# Fitting a nanobody to a helical face of SCY1-like protein 2

The site on SCY1-like protein 2 from Araneoidea is mostly helical and mixes aliphatic, aromatic and charged side chains. A binder must bury the nonpolar surface without stranding polar groups away from water. All structures and binding effects here are model predictions, untested by experiment.

Target sequence: MQIKFFMEPAVHALQYLDVIQMKDSTHKSHFYHSLQGTLFSIPKKLWFQHVLPSLKTELQSPEVLAAALQPLLFMIEESTVEEYQNEILPVFRTVFSMPKSVQATVTLLENLDIIMKKTPKSDIKADVLPMLYSAFESTTPQIQVTKSY

Starting nanobody: EVQLVESGGGLVRAGGSLRLSCAASLRTSSIRIIFMGWFRQDPGKEREFVAAIYWVGSDTSYPDSVKGRFTISKDNARNAVYLQMNNLKPEDTAVYYCAVLVVDRREGTIYTYWGQGTQVTVSS

Numbering is sequential along each chain rather than by an antibody scheme. Each design is made from, and compared with, the best one so far, called the baseline.

## 1. R32K+Y54I+L101Y

Binder Arg32 (CDR1) grazes target Asp113, Tyr54 (CDR2) meets target Leu112 and Met116, and Leu101 (CDR3) meets target Leu109 and Phe136. Once these mutations are made, the binder is predicted to grip more tightly, and it becomes the baseline.

In a shifted pose, Lys32 hydrogen-bonds to the backbone of target Leu109 and Glu110, Ile54 keeps target Met116, and Tyr101 adds target Ala135. Polar anchoring and broader packing may both contribute.

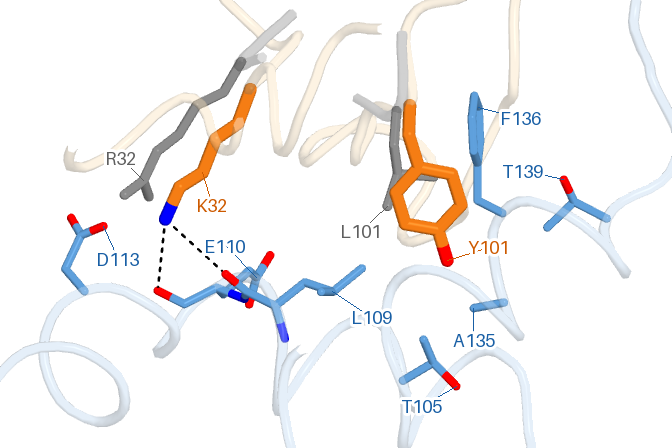
L101Y and R32K (old side chains gray, new orange) are shown with target Leu109, Glu110 and Phe136 (blue). In every panel, a dashed line is a polar contact in that particular model; only those that persist from model to model count as bonds in the text.

## 2. I54Y+Y101Q+G108F

Binder Ile54 touches target Met116, Tyr101 covers target Leu109, Ala135 and Phe136, and Gly108 (CDR3) skims target Val106. The computed result is far weaker binding, so the baseline stands.

The pose moves. Tyr54 regains target Leu112 and Phe108 meets target Gln103 and Val106, but Gln101 retains only target Phe136. An amide probably covers this nonpolar patch poorly.

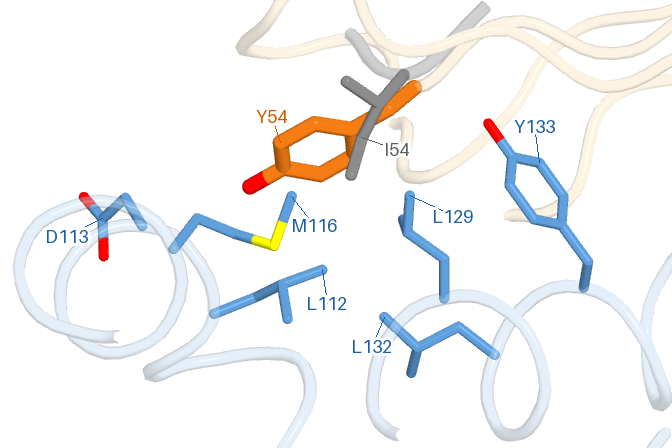
I54Y is shown with target Leu112 and Met116.

## 3. F35D+S61H+I110S+Y113H

Binder Phe35 (CDR1) and Ser61 (CDR2) share target Tyr133, with Phe35 also on target Leu132 and Phe136. In CDR3, Ile110 lies against target Thr105, Val106 and Leu109, while Tyr113 has no lasting contact. These mutations yield a binder predicted to match the baseline and are not kept.

Asp35 holds only target Phe136 and Ser110 loosens, but His61 hydrogen-bonds to target Glu137 and other CDR2 packing grows. Gains may offset losses.

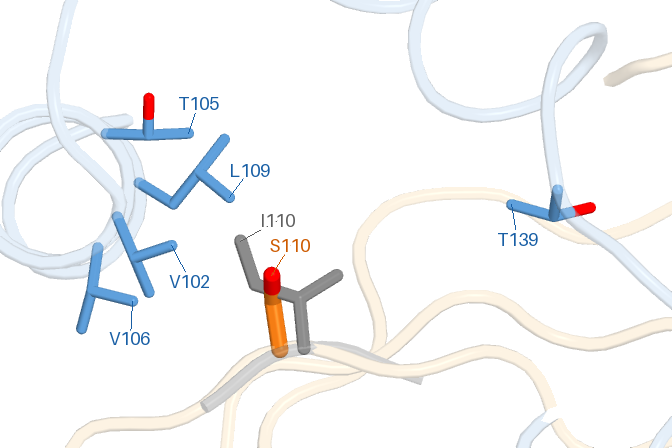
I110S is shown with target Thr105, Val106 and Leu109.

## 4. G108K

Binder Gly108 only brushes target Val106. The G108K variant gains predicted affinity and is carried forward.

Lys108 rests on target Val106 and forms a salt bridge with target Glu110, and the pose adjusts. Lysine seems suited to this spot, offering a hydrocarbon stem to the valine and a positive tip to the carboxylate.

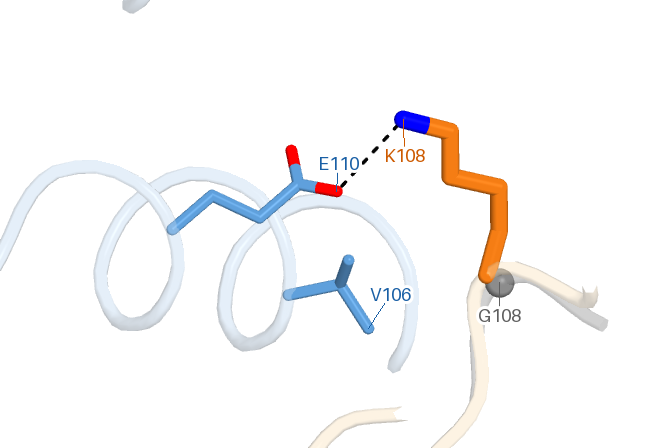
G108K is shown with target Val106 and Glu110.

## 5. Y101R+I110Q+T112V

In CDR3, Tyr101 and Thr112 share target Phe136, and Ile110 meets target Thr105, Val106 and Leu109. With these mutations, the binder is expected to grip far more loosely, and the baseline stays.

No reliable pose emerges. Placing charged and polar groups on nonpolar surface is a plausible cause.

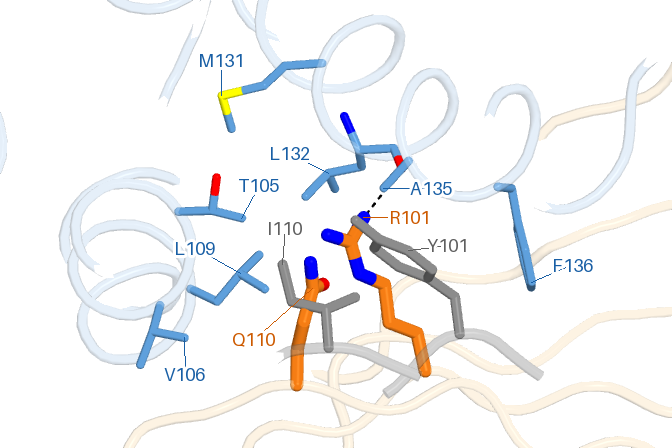
Y101R and I110Q are shown with target Val106, Leu109 and Phe136.

## 6. V56L+D59E+T112K+Y113H

In CDR2, Val56 touches target Asp113 and Met116, and Asp59 touches target Leu129. Binder Thr112 meets target Phe136, while Tyr113 lacks a steady partner. Computation gives weaker binding, and the set is dropped.

Leu56 trades target Met116 for Leu112, while Glu59 hydrogen-bonds to target Tyr133 and Lys112 to the backbone of target Phe136 and Ser138. These contacts do not explain the loss.

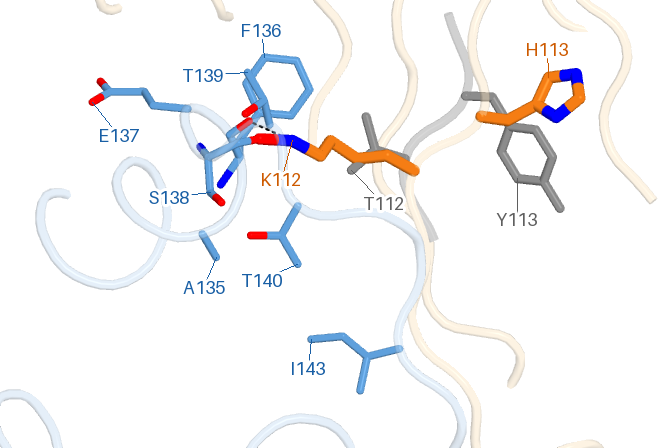
T112K and Y113H are shown with target Phe136, Glu137 and Ser138.

## 7. T28S+A52V+T109E+I110V

Binder Thr28 (CDR1) makes no stable contact, and Ala52 (CDR2) meets target Tyr133. In CDR3, Thr109 grazes target Val106 and Ile110 covers target Thr105, Val106 and Leu109. Together the mutations yield a predicted tighter binder, the new baseline.

Val52 stays on target Tyr133, which gains a hydrogen bond from binder Ser61, and framework Trp114 reaches target Phe136. Ser28 stays free, and binder Glu109 and Val110 touch only lightly. A better fit around the target's aromatic pair may be responsible.

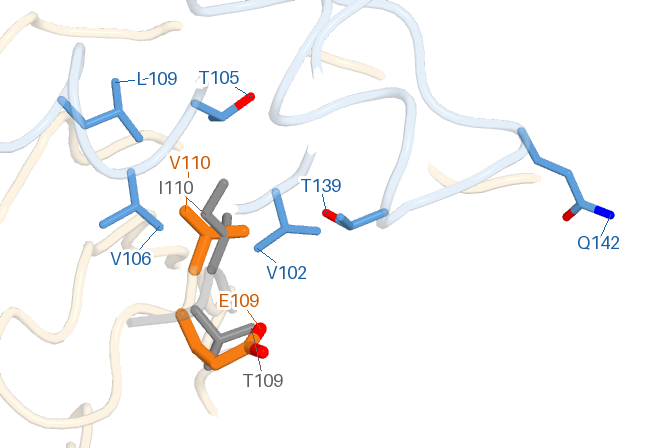
I110V and T109E are shown with target Val102, Val106 and Leu109.

## 8. V52A+Y101L+K108G

These reversions alter Val52 on target Tyr133, Tyr101 on target Leu109, Ala135 and Phe136, and Lys108 on target Val106 and Glu110. The variant loses much predicted affinity and is discarded.

The pose changes, the salt bridge to target Glu110 disappears, and Leu101 reaches only target Phe136. Losing charge pairing and packing together probably accounts for the drop.

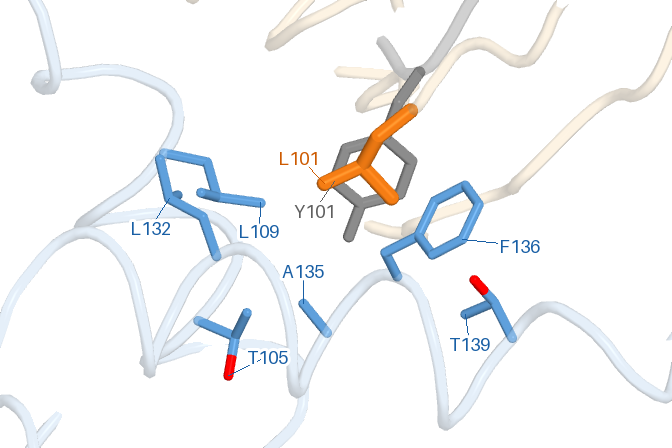
Y101L is shown with target Leu109, Ala135 and Phe136.

## 9. S61G+Y101H+V103R+E109D

Binder Ser61 hydrogen-bonds to target Tyr133, Tyr101 and Val103 (CDR3) share target Leu109, and Glu109 skims target Val102 and Val106. Once mutated, the binder is predicted to hold far more loosely than the baseline, which remains.

The pose is uncertain. Arginine may be ill suited to the nonpolar seat of binder Val103, though its effect is not isolated.

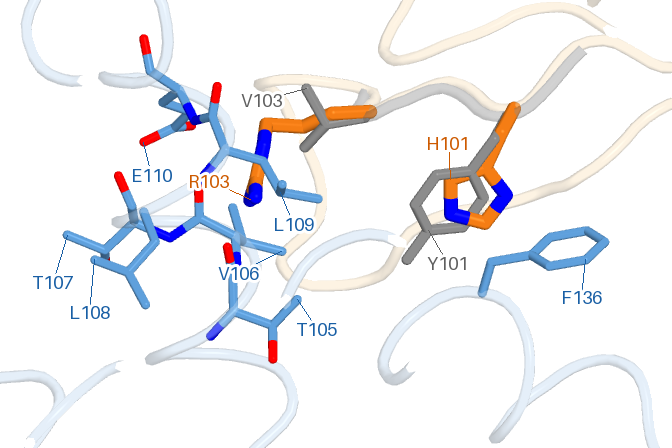
Y101H and V103R, laid onto the earlier design's pose, are shown with target Val106, Leu109 and Phe136.

## 10. K32Y+F35L+Y101R+K108R

Binder Lys32 and Lys108 pair with target Asp113 and Glu110 respectively, while Phe35 and Tyr101 share target Phe136. The computed outcome is weaker binding, and nothing is kept.

In an altered pose, Arg108 preserves its salt bridge and adds hydrogen bonds to target Gln103 and Thr107, and Leu35 adds target Leu132. However, Tyr32 disengages and Arg101 keeps only target Phe136, which likely outweighs those gains.

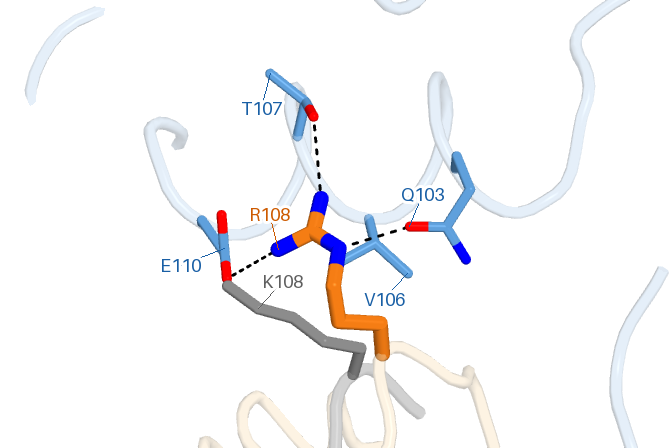
K108R is shown with target Gln103, Thr107 and Glu110.

## 11. R105K

Binder Arg105 (CDR3) leans on target Glu110. R105K yields a binder modelled as equivalent to the baseline, so arginine stays.

Lys105 makes the same contact, suggesting that either long cationic side chain serves.

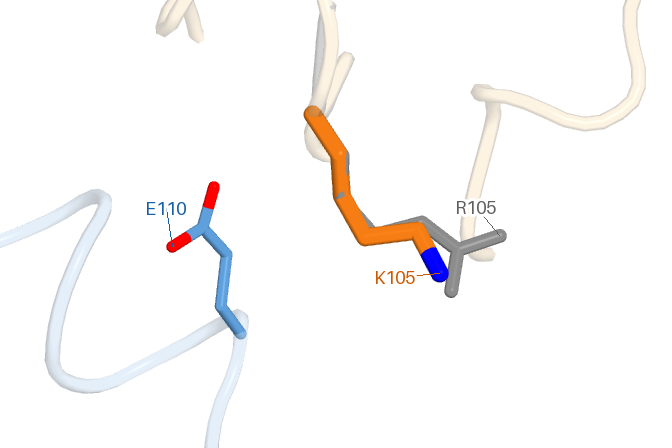
R105K is shown with target Glu110.

## 12. K32Y+I34M+Y101A+V103L

Binder Lys32 pairs with target Asp113, while Ile34 (CDR1), Tyr101 and Val103 converge on target Leu109. This variant suffers a large loss of predicted affinity and is set aside.

It cannot be placed with confidence. Removing both a salt bridge and a large ring may leave too little anchoring.

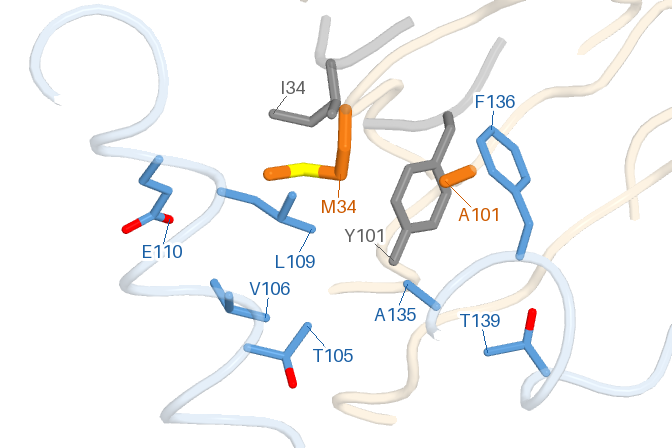
Y101A and I34M are shown with target Leu109, Ala135 and Phe136.

## 13. I34K+V52I+D59Y+K108I

Binder Ile34 contacts target Leu109, Leu112 and Leu132. Val52 meets target Tyr133, Asp59 target Leu129, and Lys108 target Val106 and Glu110. After these mutations, a far looser grip is predicted, leaving the baseline in place.

As the pose shifts, Ile52 and Tyr59 pack more widely and Lys34 pairs with target Glu110. Binder positions 32 and 108 lose their salt bridges, however, and position 34 gives up target Leu112 and Leu132, apparently a poor trade.

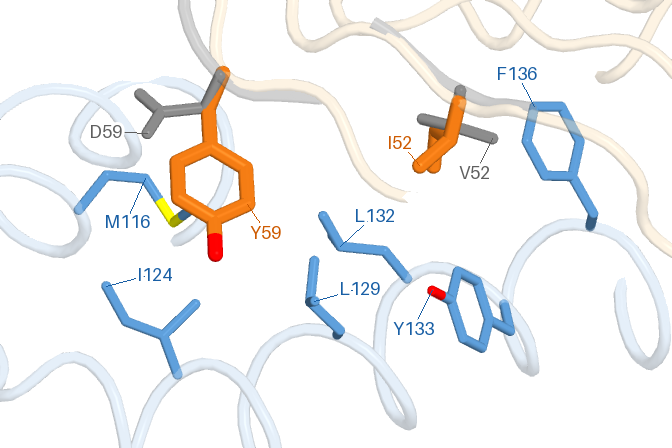
D59Y and V52I, with the old binder laid onto the new pose, are shown with target Met116, Leu129 and Tyr133.

## 14. S61M+Y101R+V103Y

Binder Ser61 hydrogen-bonds to target Tyr133, Tyr101 spans target Leu109, Ala135 and Phe136, and Val103 touches target Val106 and Leu109. Binding is computed to be far weaker, and the baseline holds.

No dependable pose is found. Larger side chains at all these positions may crowd the interface.

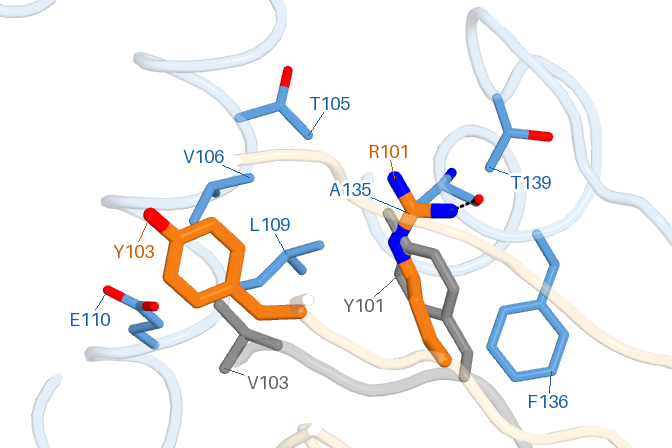
Y101R and V103Y are shown with target Val106, Leu109 and Phe136.

## 15. I34V+Y101W+V103I

Binder Ile34, Tyr101 and Val103 all contact target Leu109. The mutations yield a predicted looser binder and are not adopted.

The pose moves, with Trp101 leaving target Leu109 and Ala135 for Thr140 and Ile143 while keeping Phe136. Ile103 adds target Glu110, but Val34 loses target Leu112 and Leu132. Shape appears to matter as well as hydrophobicity.

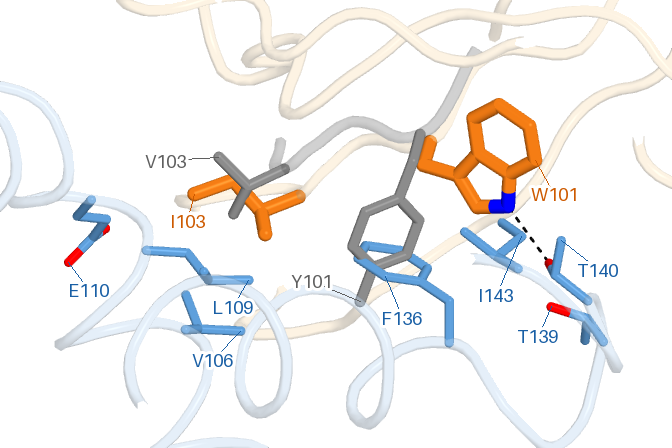
Y101W and V103I are shown with target Leu109, Phe136, Thr140 and Ile143.

## 16. K32R+S61I+Y101F

Binder Lys32 engages target Asp113 and the Glu110 backbone, Ser61 hydrogen-bonds to target Tyr133, and Tyr101 covers target Leu109, Ala135 and Phe136. The variant loses predicted affinity and is not retained.

Phe101 preserves the ring's contacts, but Arg32 has no steady partner and Ile61 moves to target Leu129 and Tyr149. The lost polar bonds seem a likelier cause than the missing tyrosine hydroxyl.

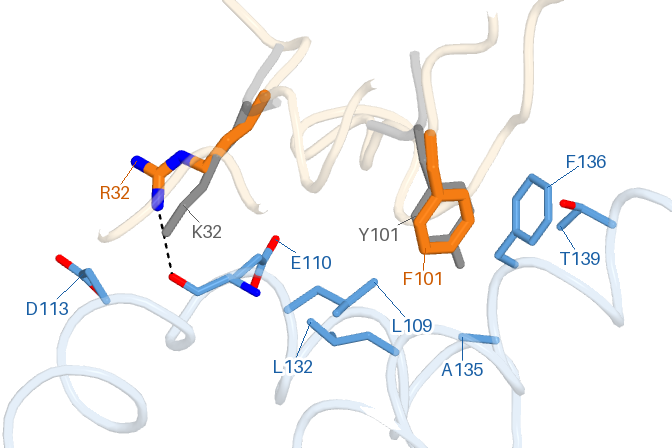
Y101F and K32R are shown with target Leu109, Asp113 and Phe136.

## The best design

Design 7 is best overall, with a confidently modelled interface and far better predicted binding than the start. It carries T28S+R32K+A52V+Y54I+L101Y+G108K+T109E+I110V.

Final sequence: EVQLVESGGGLVRAGGSLRLSCAASLRSSSIKIIFMGWFRQDPGKEREFVAVIIWVGSDTSYPDSVKGRFTISKDNARNAVYLQMNNLKPEDTAVYYCAVYVVDRREKEVYTYWGQGTQVTVSS

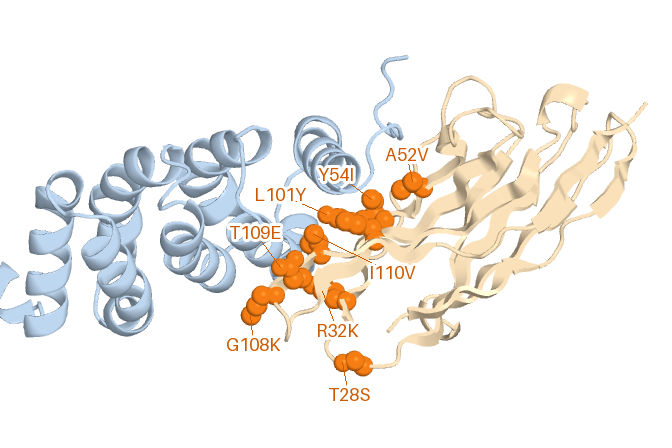
The final complex shows the target in pale blue and the binder in pale orange, with side chains that differ from the start as orange spheres.

## What the target asks of a binder

The predictions favor a close-fitting nonpolar core. Binder Tyr101 spans target Leu109, Ala135 and Phe136, supported by binder Ile34, Phe35 and Val103. Every design that replaces this tyrosine fares worse, although always alongside other mutations. Around target Tyr133, the favored binder residues are aliphatic Val52 and Ile54 and a small hydrogen-bonding Ser61.

Beside that core, the predictions favor cations facing the target's acids: Lys32 for target Asp113, and Lys108 plus arginine or lysine at binder position 105 for target Glu110. Only G108K shows a benefit in isolation.

They argue against charged or small polar residues at binder position 101, charges at 34 or 103, resizing the core, and giving up either salt bridge for extra contacts elsewhere.